Fitting an antibody to a NUDIX domain

An arginine on one strand of a NUDIX domain-containing protein from Bacillales sits among four antibody side chains: two aromatic rings and two aspartates. That protein is our target, and the binder is an antibody Fv, a pair of heavy and light variable domains. Every structure and binding outcome described here is a computational prediction, and none is measured.

The target sequence: MRNRGATVIIENGRVALIKRTKPHMTYYVFPGGGIESGETPEQAAIRETYEELGVNIRIQRLLKVLEQNGTQHFFLADIVGGNFGTGTGEEYTHTSIERGTYEPVWLDIDDLSSFEVRAREIVDIILS

The starting antibody: VH: QVQLVQSGAEVKKTGSSVKVSCKASGYFFKLSGMHWVRQAPGQALEWMGHFYPFDSDSKYNDKFKGRVTLTVDRSMSTAYMELSSLRSEDTAMYYCKTEYGTNSYWGQGTMVTVSS VL: DIVMTQSPDSLAVSLGERATINCKSSQSLFSSVQGVYLLTWYQQKPGQPPKLLIYWGSNRLSGVPDRFSGSGSGTDFTLTISSLQAEDVAVYYCQNDYKPPYTFGQGTKVEIK

Numbering runs sequentially along each chain, with no antibody scheme applied. Binder residues are marked heavy or light, and all others belong to the target.

The arginine is Arg61. Nearby, the target offers hydrophobic side chains such as Leu63, Leu76 and Val80, polar ones such as Gln60 and Asp78, and a helix that ends just before Ser128. Each variant is built on the best design so far, called the parent sequence, and compared with it.

Q: Heavy Lys30, in CDR-H1, hydrogen bonds to the backbone of Ile126 and Ser128 and rests against the latter. With asparagine in place of this lysine, does predicted binding match, exceed or fall short of the parent sequence's?

A: It falls far short, and the model cannot place the antibody with confidence. The end of a helix exposes carbonyl oxygens that suit a long, positive side chain, and asparagine probably lacks both the reach and the charge. The lysine stays.

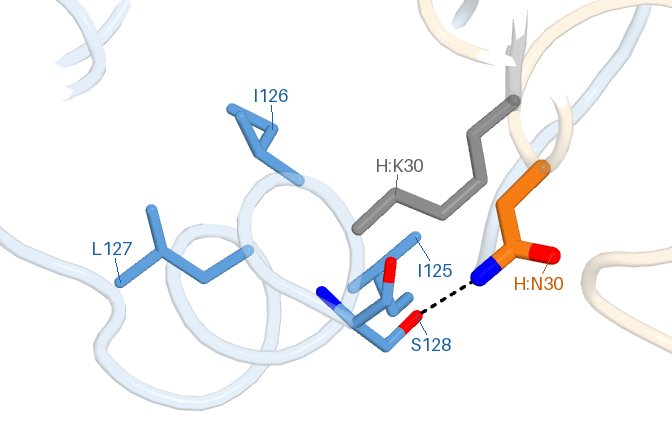
Asparagine (orange) in place of heavy Lys30 (gray), with target Ile125, Ile126, Leu127 and Ser128 in blue. The close-ups each come from a single predicted structure, whose polar contacts are dashed; the text goes by what most predictions agree on, which may be fewer bonds.

Q: Heavy Tyr52, in CDR-H2, lies against Arg61. Does serine in its place favour or disfavour binding?

A: It is predicted to disfavour binding strongly, so the tyrosine is kept. No reliable arrangement of the complex emerges. An aromatic ring gives arginine a broad surface to lean on, which serine is presumably too small to supply.

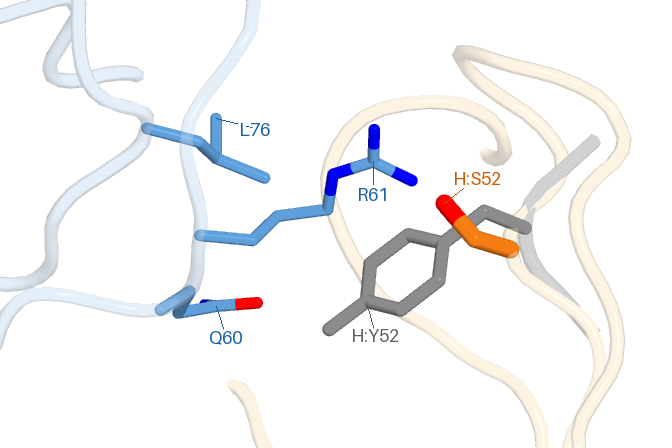
Serine in place of heavy Tyr52, overlaid on the parent sequence's pose, with target Gln60, Arg61 and Leu76.

Q: Heavy Gly33 only grazes Gln60. What does alanine in its place do to the interaction?

A: It tightens the modelled interaction and joins the parent sequence. The alanine makes no consistent target contact itself, but heavy Lys30 gains a hydrogen bond to Ser128 and heavy Phe54 now reaches Ile125. Alanine allows fewer backbone shapes than glycine, so it may help by steadying the loop.

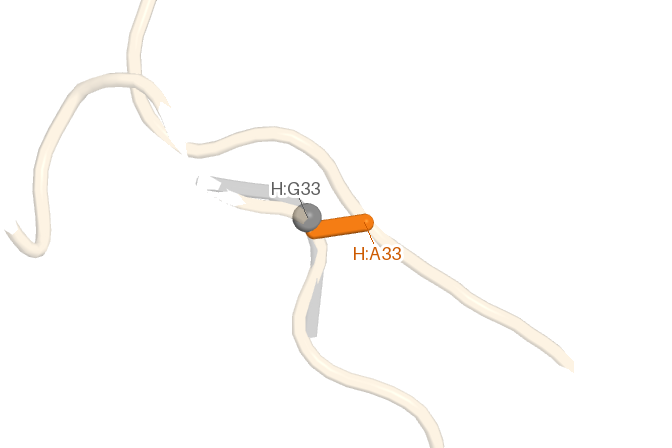
Alanine in place of heavy Gly33, with no target residue near enough to be drawn.

Q: Heavy Lys30 now bonds to the backbone of Ile125, Ile126 and Ser128, with a further bond to that serine, while heavy Leu31 sits against Leu76. How do histidine in place of heavy Lys30 and tyrosine in place of heavy Leu31 affect affinity?

A: Predicted affinity drops sharply, and neither edit is kept. The antibody's placement becomes uncertain. Losing the lysine could be enough, given the asparagine result, but the effect of the bulkier tyrosine cannot be separated from it.

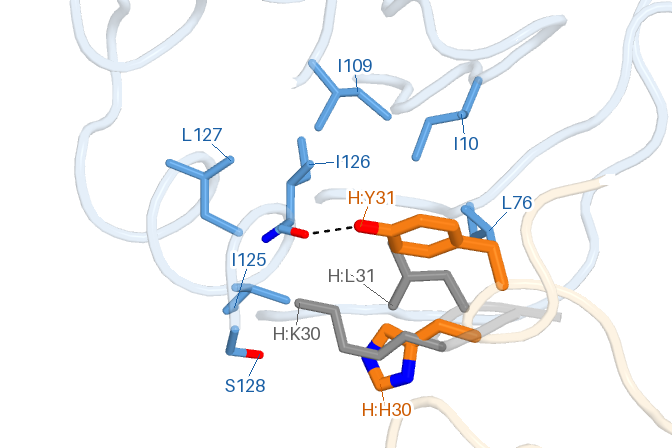
Histidine in place of heavy Lys30 and tyrosine in place of heavy Leu31, with target Leu76, Ile125, Ile126 and Ser128.

Q: Heavy Gly101, in CDR-H3, hydrogen bonds through its backbone to Arg58. Could isoleucine in its place give a tighter hold?

A: No, the computed hold is looser, and glycine remains. Isoleucine touches Glu11, but the bond to Arg58 disappears, as does one from the backbone of light Ser32 to Gln43. A bulky side chain probably keeps the loop's backbone from settling against the target.

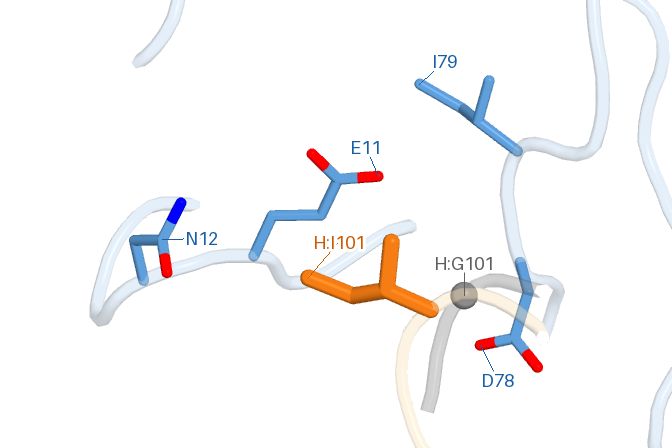
Isoleucine in place of heavy Gly101, with target Glu11, Asn12, Asp78 and Ile79.

Q: Heavy Thr102 rests on Val80. Does a variant with alanine in its place retain, exceed or fall short of the parent sequence's binding?

A: It exceeds it in the prediction, and the edit is carried forward. Alanine keeps the Val80 contact, while heavy Tyr52 gains a hydrogen bond to Gln60. A lone methyl group may fit beside the valine more easily than threonine's branched side chain.

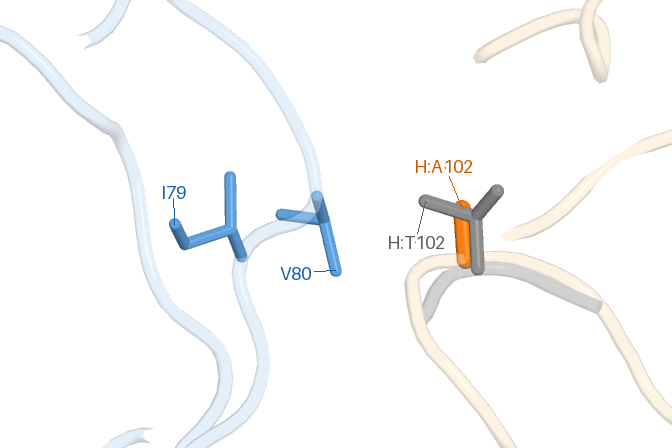
Alanine in place of heavy Thr102, with target Ile79 and Val80.

Q: Heavy Tyr52 bonds to Gln60 and leans on Arg61, while heavy Phe54 contacts Arg61, Leu63 and Ile125. Is binding favoured or disfavoured by asparagine in place of heavy Tyr52 together with glycine in place of heavy Phe54?

A: Modelled binding is heavily disfavoured, and both rings stay. The new residues only brush Arg61. Heavy Asp57 also loses its salt bridge to that arginine, and heavy Lys30 loses its bonds to the backbone of Ile125 and Ile126. The rings seem to brace the polar contacts around them, though this variant cannot show which matters more.

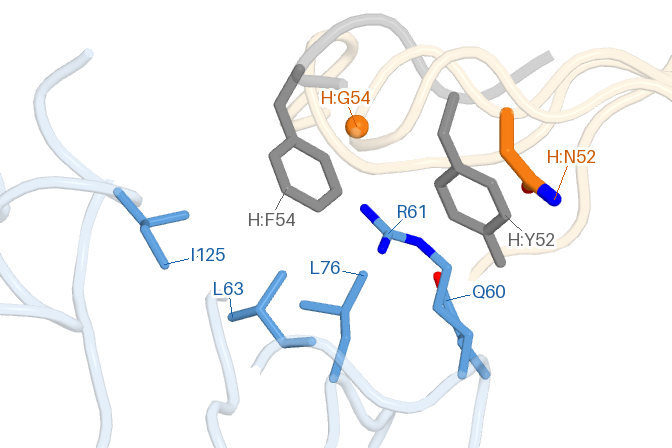
Asparagine in place of heavy Tyr52 and glycine in place of heavy Phe54, with target Gln60, Arg61, Leu63 and Ile125.

Q: What does arginine in place of heavy Phe54, the ring against Arg61, Leu63 and Ile125, do to the interaction?

A: It greatly loosens the predicted interaction and is dropped. The arginine touches Ile125 and bonds to Ser128, but gives up Arg61 and Leu63. Heavy Lys30 settles against Ser128 while losing its bond to the Ile125 backbone, and the bonds from heavy Tyr52 to Gln60 and heavy Tyr100 to Asn12 also go. A positive charge is likely a poor match for a hydrophobic patch bordered by another arginine.

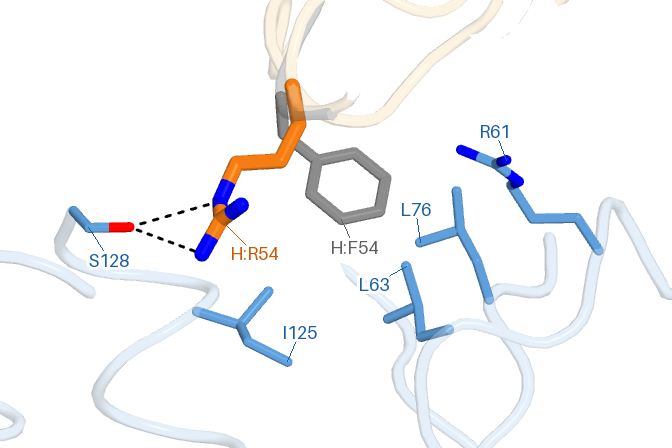
Arginine in place of heavy Phe54, with target Arg61, Leu63, Ile125 and Ser128.

Q: Heavy Tyr52 contacts Gln60 and Arg61, and the backbone of heavy Gly101 bonds to Arg58. What happens to affinity with serine in place of the tyrosine and aspartate in place of the glycine?

A: Computed affinity decreases steeply, so the parent sequence stands. The model gives no dependable view of the contacts. The serine alone is very damaging in the starting design and may account for this too, leaving the aspartate's effect unknown.

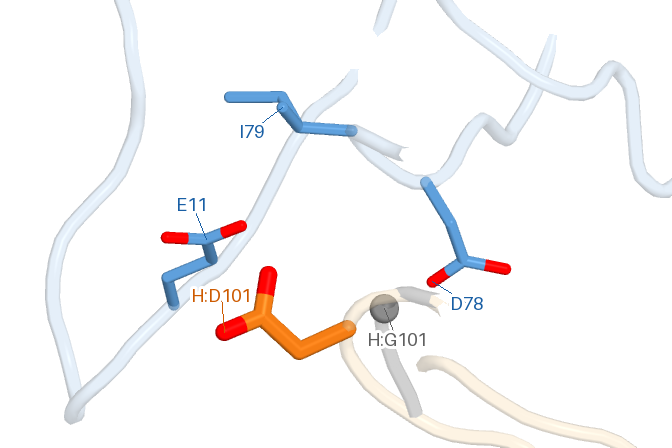
Aspartate in place of heavy Gly101, overlaid on the parent sequence's pose, with target Glu11, Asp78 and Ile79.

Q: Light Val33, in CDR-L1, sits against Glu42, and heavy Gly101 bonds to Arg58. Could histidine in place of light Val33, with isoleucine in place of heavy Gly101, tighten the hold?

A: No, the hold is expected to be much looser, and both edits are discarded. The histidine keeps the Glu42 contact, and also touches and hydrogen bonds to Thr40. The isoleucine again trades Arg58 for Glu11, and the bonds from heavy Tyr52 to Gln60 and heavy Tyr100 to Asn12 are lost. Isoleucine probably explains part of the loss, but the histidine is untested alone.

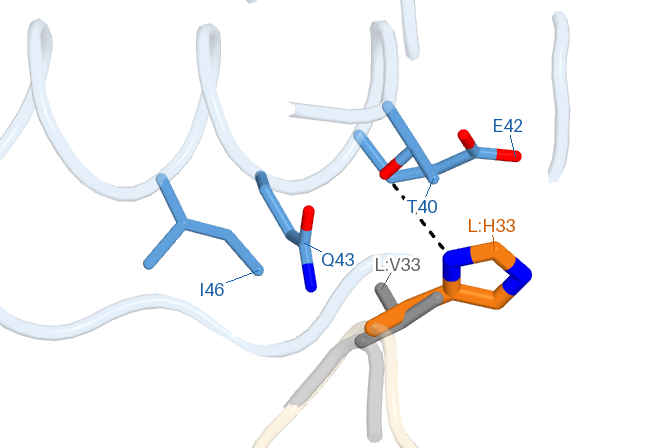
Histidine in place of light Val33, with target Thr40, Glu42, Gln43 and Ile46.

Q: With methionine in place of heavy Gly101, whose backbone bonds to Arg58, does binding match, exceed or fall short of the parent sequence's?

A: Predicted binding falls short, and glycine is retained. Methionine meets Glu11 and loses the Arg58 bond, while heavy Tyr52 and heavy Tyr100 lose their bonds to Gln60 and Asn12 respectively. Since a flexible side chain and a branched one both do worse, the likely problem is bulk or the loss of glycine's backbone freedom.

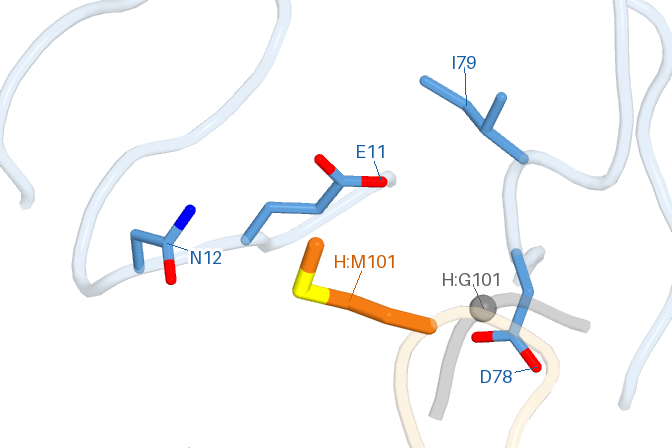
Methionine in place of heavy Gly101, with target Glu11, Asn12, Asp78 and Ile79.

Q: Heavy Phe54 lies across Arg61, Leu63 and Ile125. Does tyrosine in its place favour or disfavour binding?

A: It is predicted to do neither, so the parent sequence is unchanged. Tyrosine keeps Leu63 and Ile125, though it no longer rests on Arg61. The ring appears to be what counts, with the added hydroxyl simply tolerated.

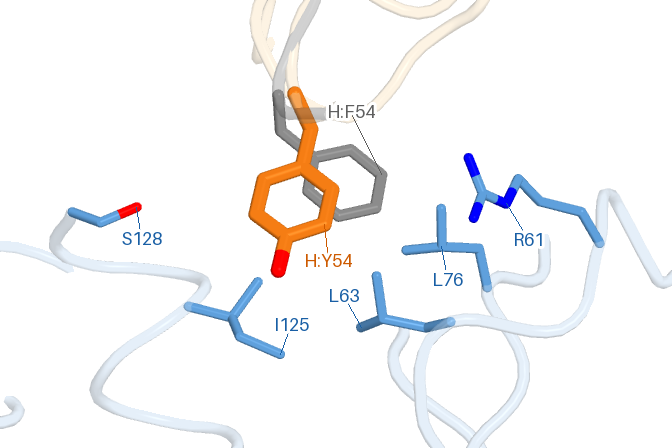
Tyrosine in place of heavy Phe54, with target Arg61, Leu63, Ile125 and Ser128.

Q: Heavy Ser32 makes only glancing contact with Gln60, while heavy Phe54 meets Arg61, Leu63 and Ile125. What does tyrosine in place of each do to the interaction?

A: The pair tightens the computed interaction, and both edits enter the parent sequence. Heavy Tyr32 lies against Gln60, Leu76 and Asp78 and hydrogen bonds to Asp78, while heavy Tyr54 rests on Ile125. The backbones of heavy Glu99 and heavy Gly101 gain bonds to Gln60 and Asp78 respectively. Heavy Tyr100 switches from Asn12 to the Ile10 backbone, and heavy Tyr52 loses its Gln60 bond.

Because heavy Tyr54 alone makes little difference, the gain probably comes from heavy Tyr32, although the two may cooperate. Its ring can cover surface beyond serine's reach, and its hydroxyl suits a carboxylate partner.

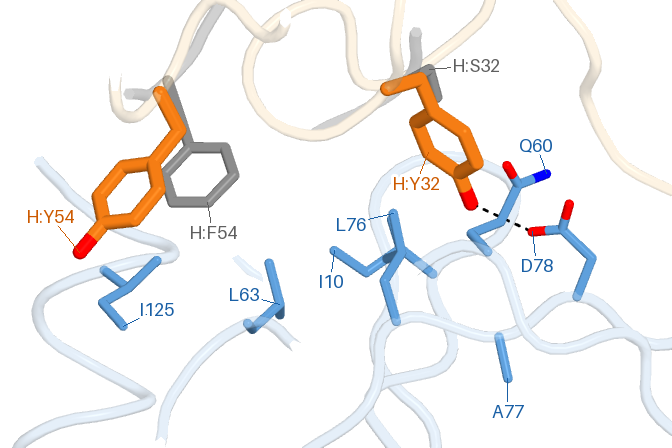
Tyrosines in place of heavy Ser32 and heavy Phe54, with target Gln60, Leu63, Leu76, Asp78 and Ile125.

Q: Heavy Ala102 sits on Val80. How does serine in its place affect affinity?

A: There is no discernible effect on predicted affinity, and alanine stays. Serine only skims Ile79 and Val80. This suggests that threonine's drawback here is its extra bulk more than its hydroxyl.

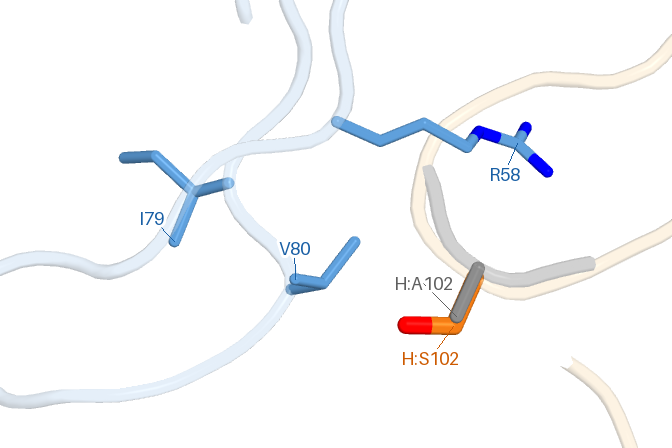
Serine in place of heavy Ala102, with target Arg58, Ile79 and Val80.

The best design overall has tyrosine in place of heavy Ser32 and heavy Phe54, and alanine in place of heavy Gly33 and heavy Thr102. It is predicted to bind far better than the starting antibody, with a confidently modelled interface.

Its sequence: VH: QVQLVQSGAEVKKTGSSVKVSCKASGYFFKLYAMHWVRQAPGQALEWMGHFYPYDSDSKYNDKFKGRVTLTVDRSMSTAYMELSSLRSEDTAMYYCKTEYGANSYWGQGTMVTVSS VL: DIVMTQSPDSLAVSLGERATINCKSSQSLFSSVQGVYLLTWYQQKPGQPPKLLIYWGSNRLSGVPDRFSGSGSGTDFTLTISSLQAEDVAVYYCQNDYKPPYTFGQGTKVEIK

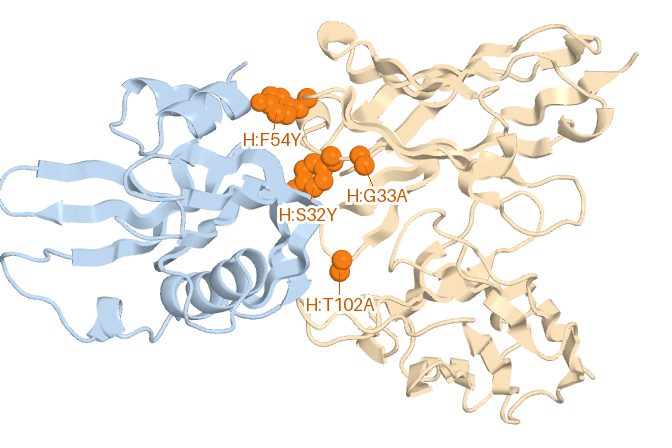
The whole final complex, with the target in pale blue, the binder in pale orange and the side chains that differ from the start as orange spheres.

For this target, the predictions favour a long, positive side chain at heavy position 30, where lysine meets the backbone near Ser128. They also favour aromatic rings: heavy Tyr52 against Arg61, phenylalanine or tyrosine at heavy position 54 against Ile125, and probably heavy Tyr32 across Leu76 and Asp78. Small residues do best at the other positions explored singly, with alanine at heavy position 33, glycine at heavy position 101, and alanine or serine at heavy position 102.

Several unedited residues also carry the modelled interface, though their tolerance for change is unknown. Heavy Asp55 and heavy Asp57 form salt bridges with Arg61, heavy Phe28 covers Ile10, Ile109 and Ile126, light Gln34 bonds to the backbone of Ile57 and Ile59, and light Trp56 lies on Arg58 and Val80. The predictions argue against shortening heavy Lys30, stripping the rings from around Arg61, putting arginine at heavy position 54, or adding bulk at heavy Gly101.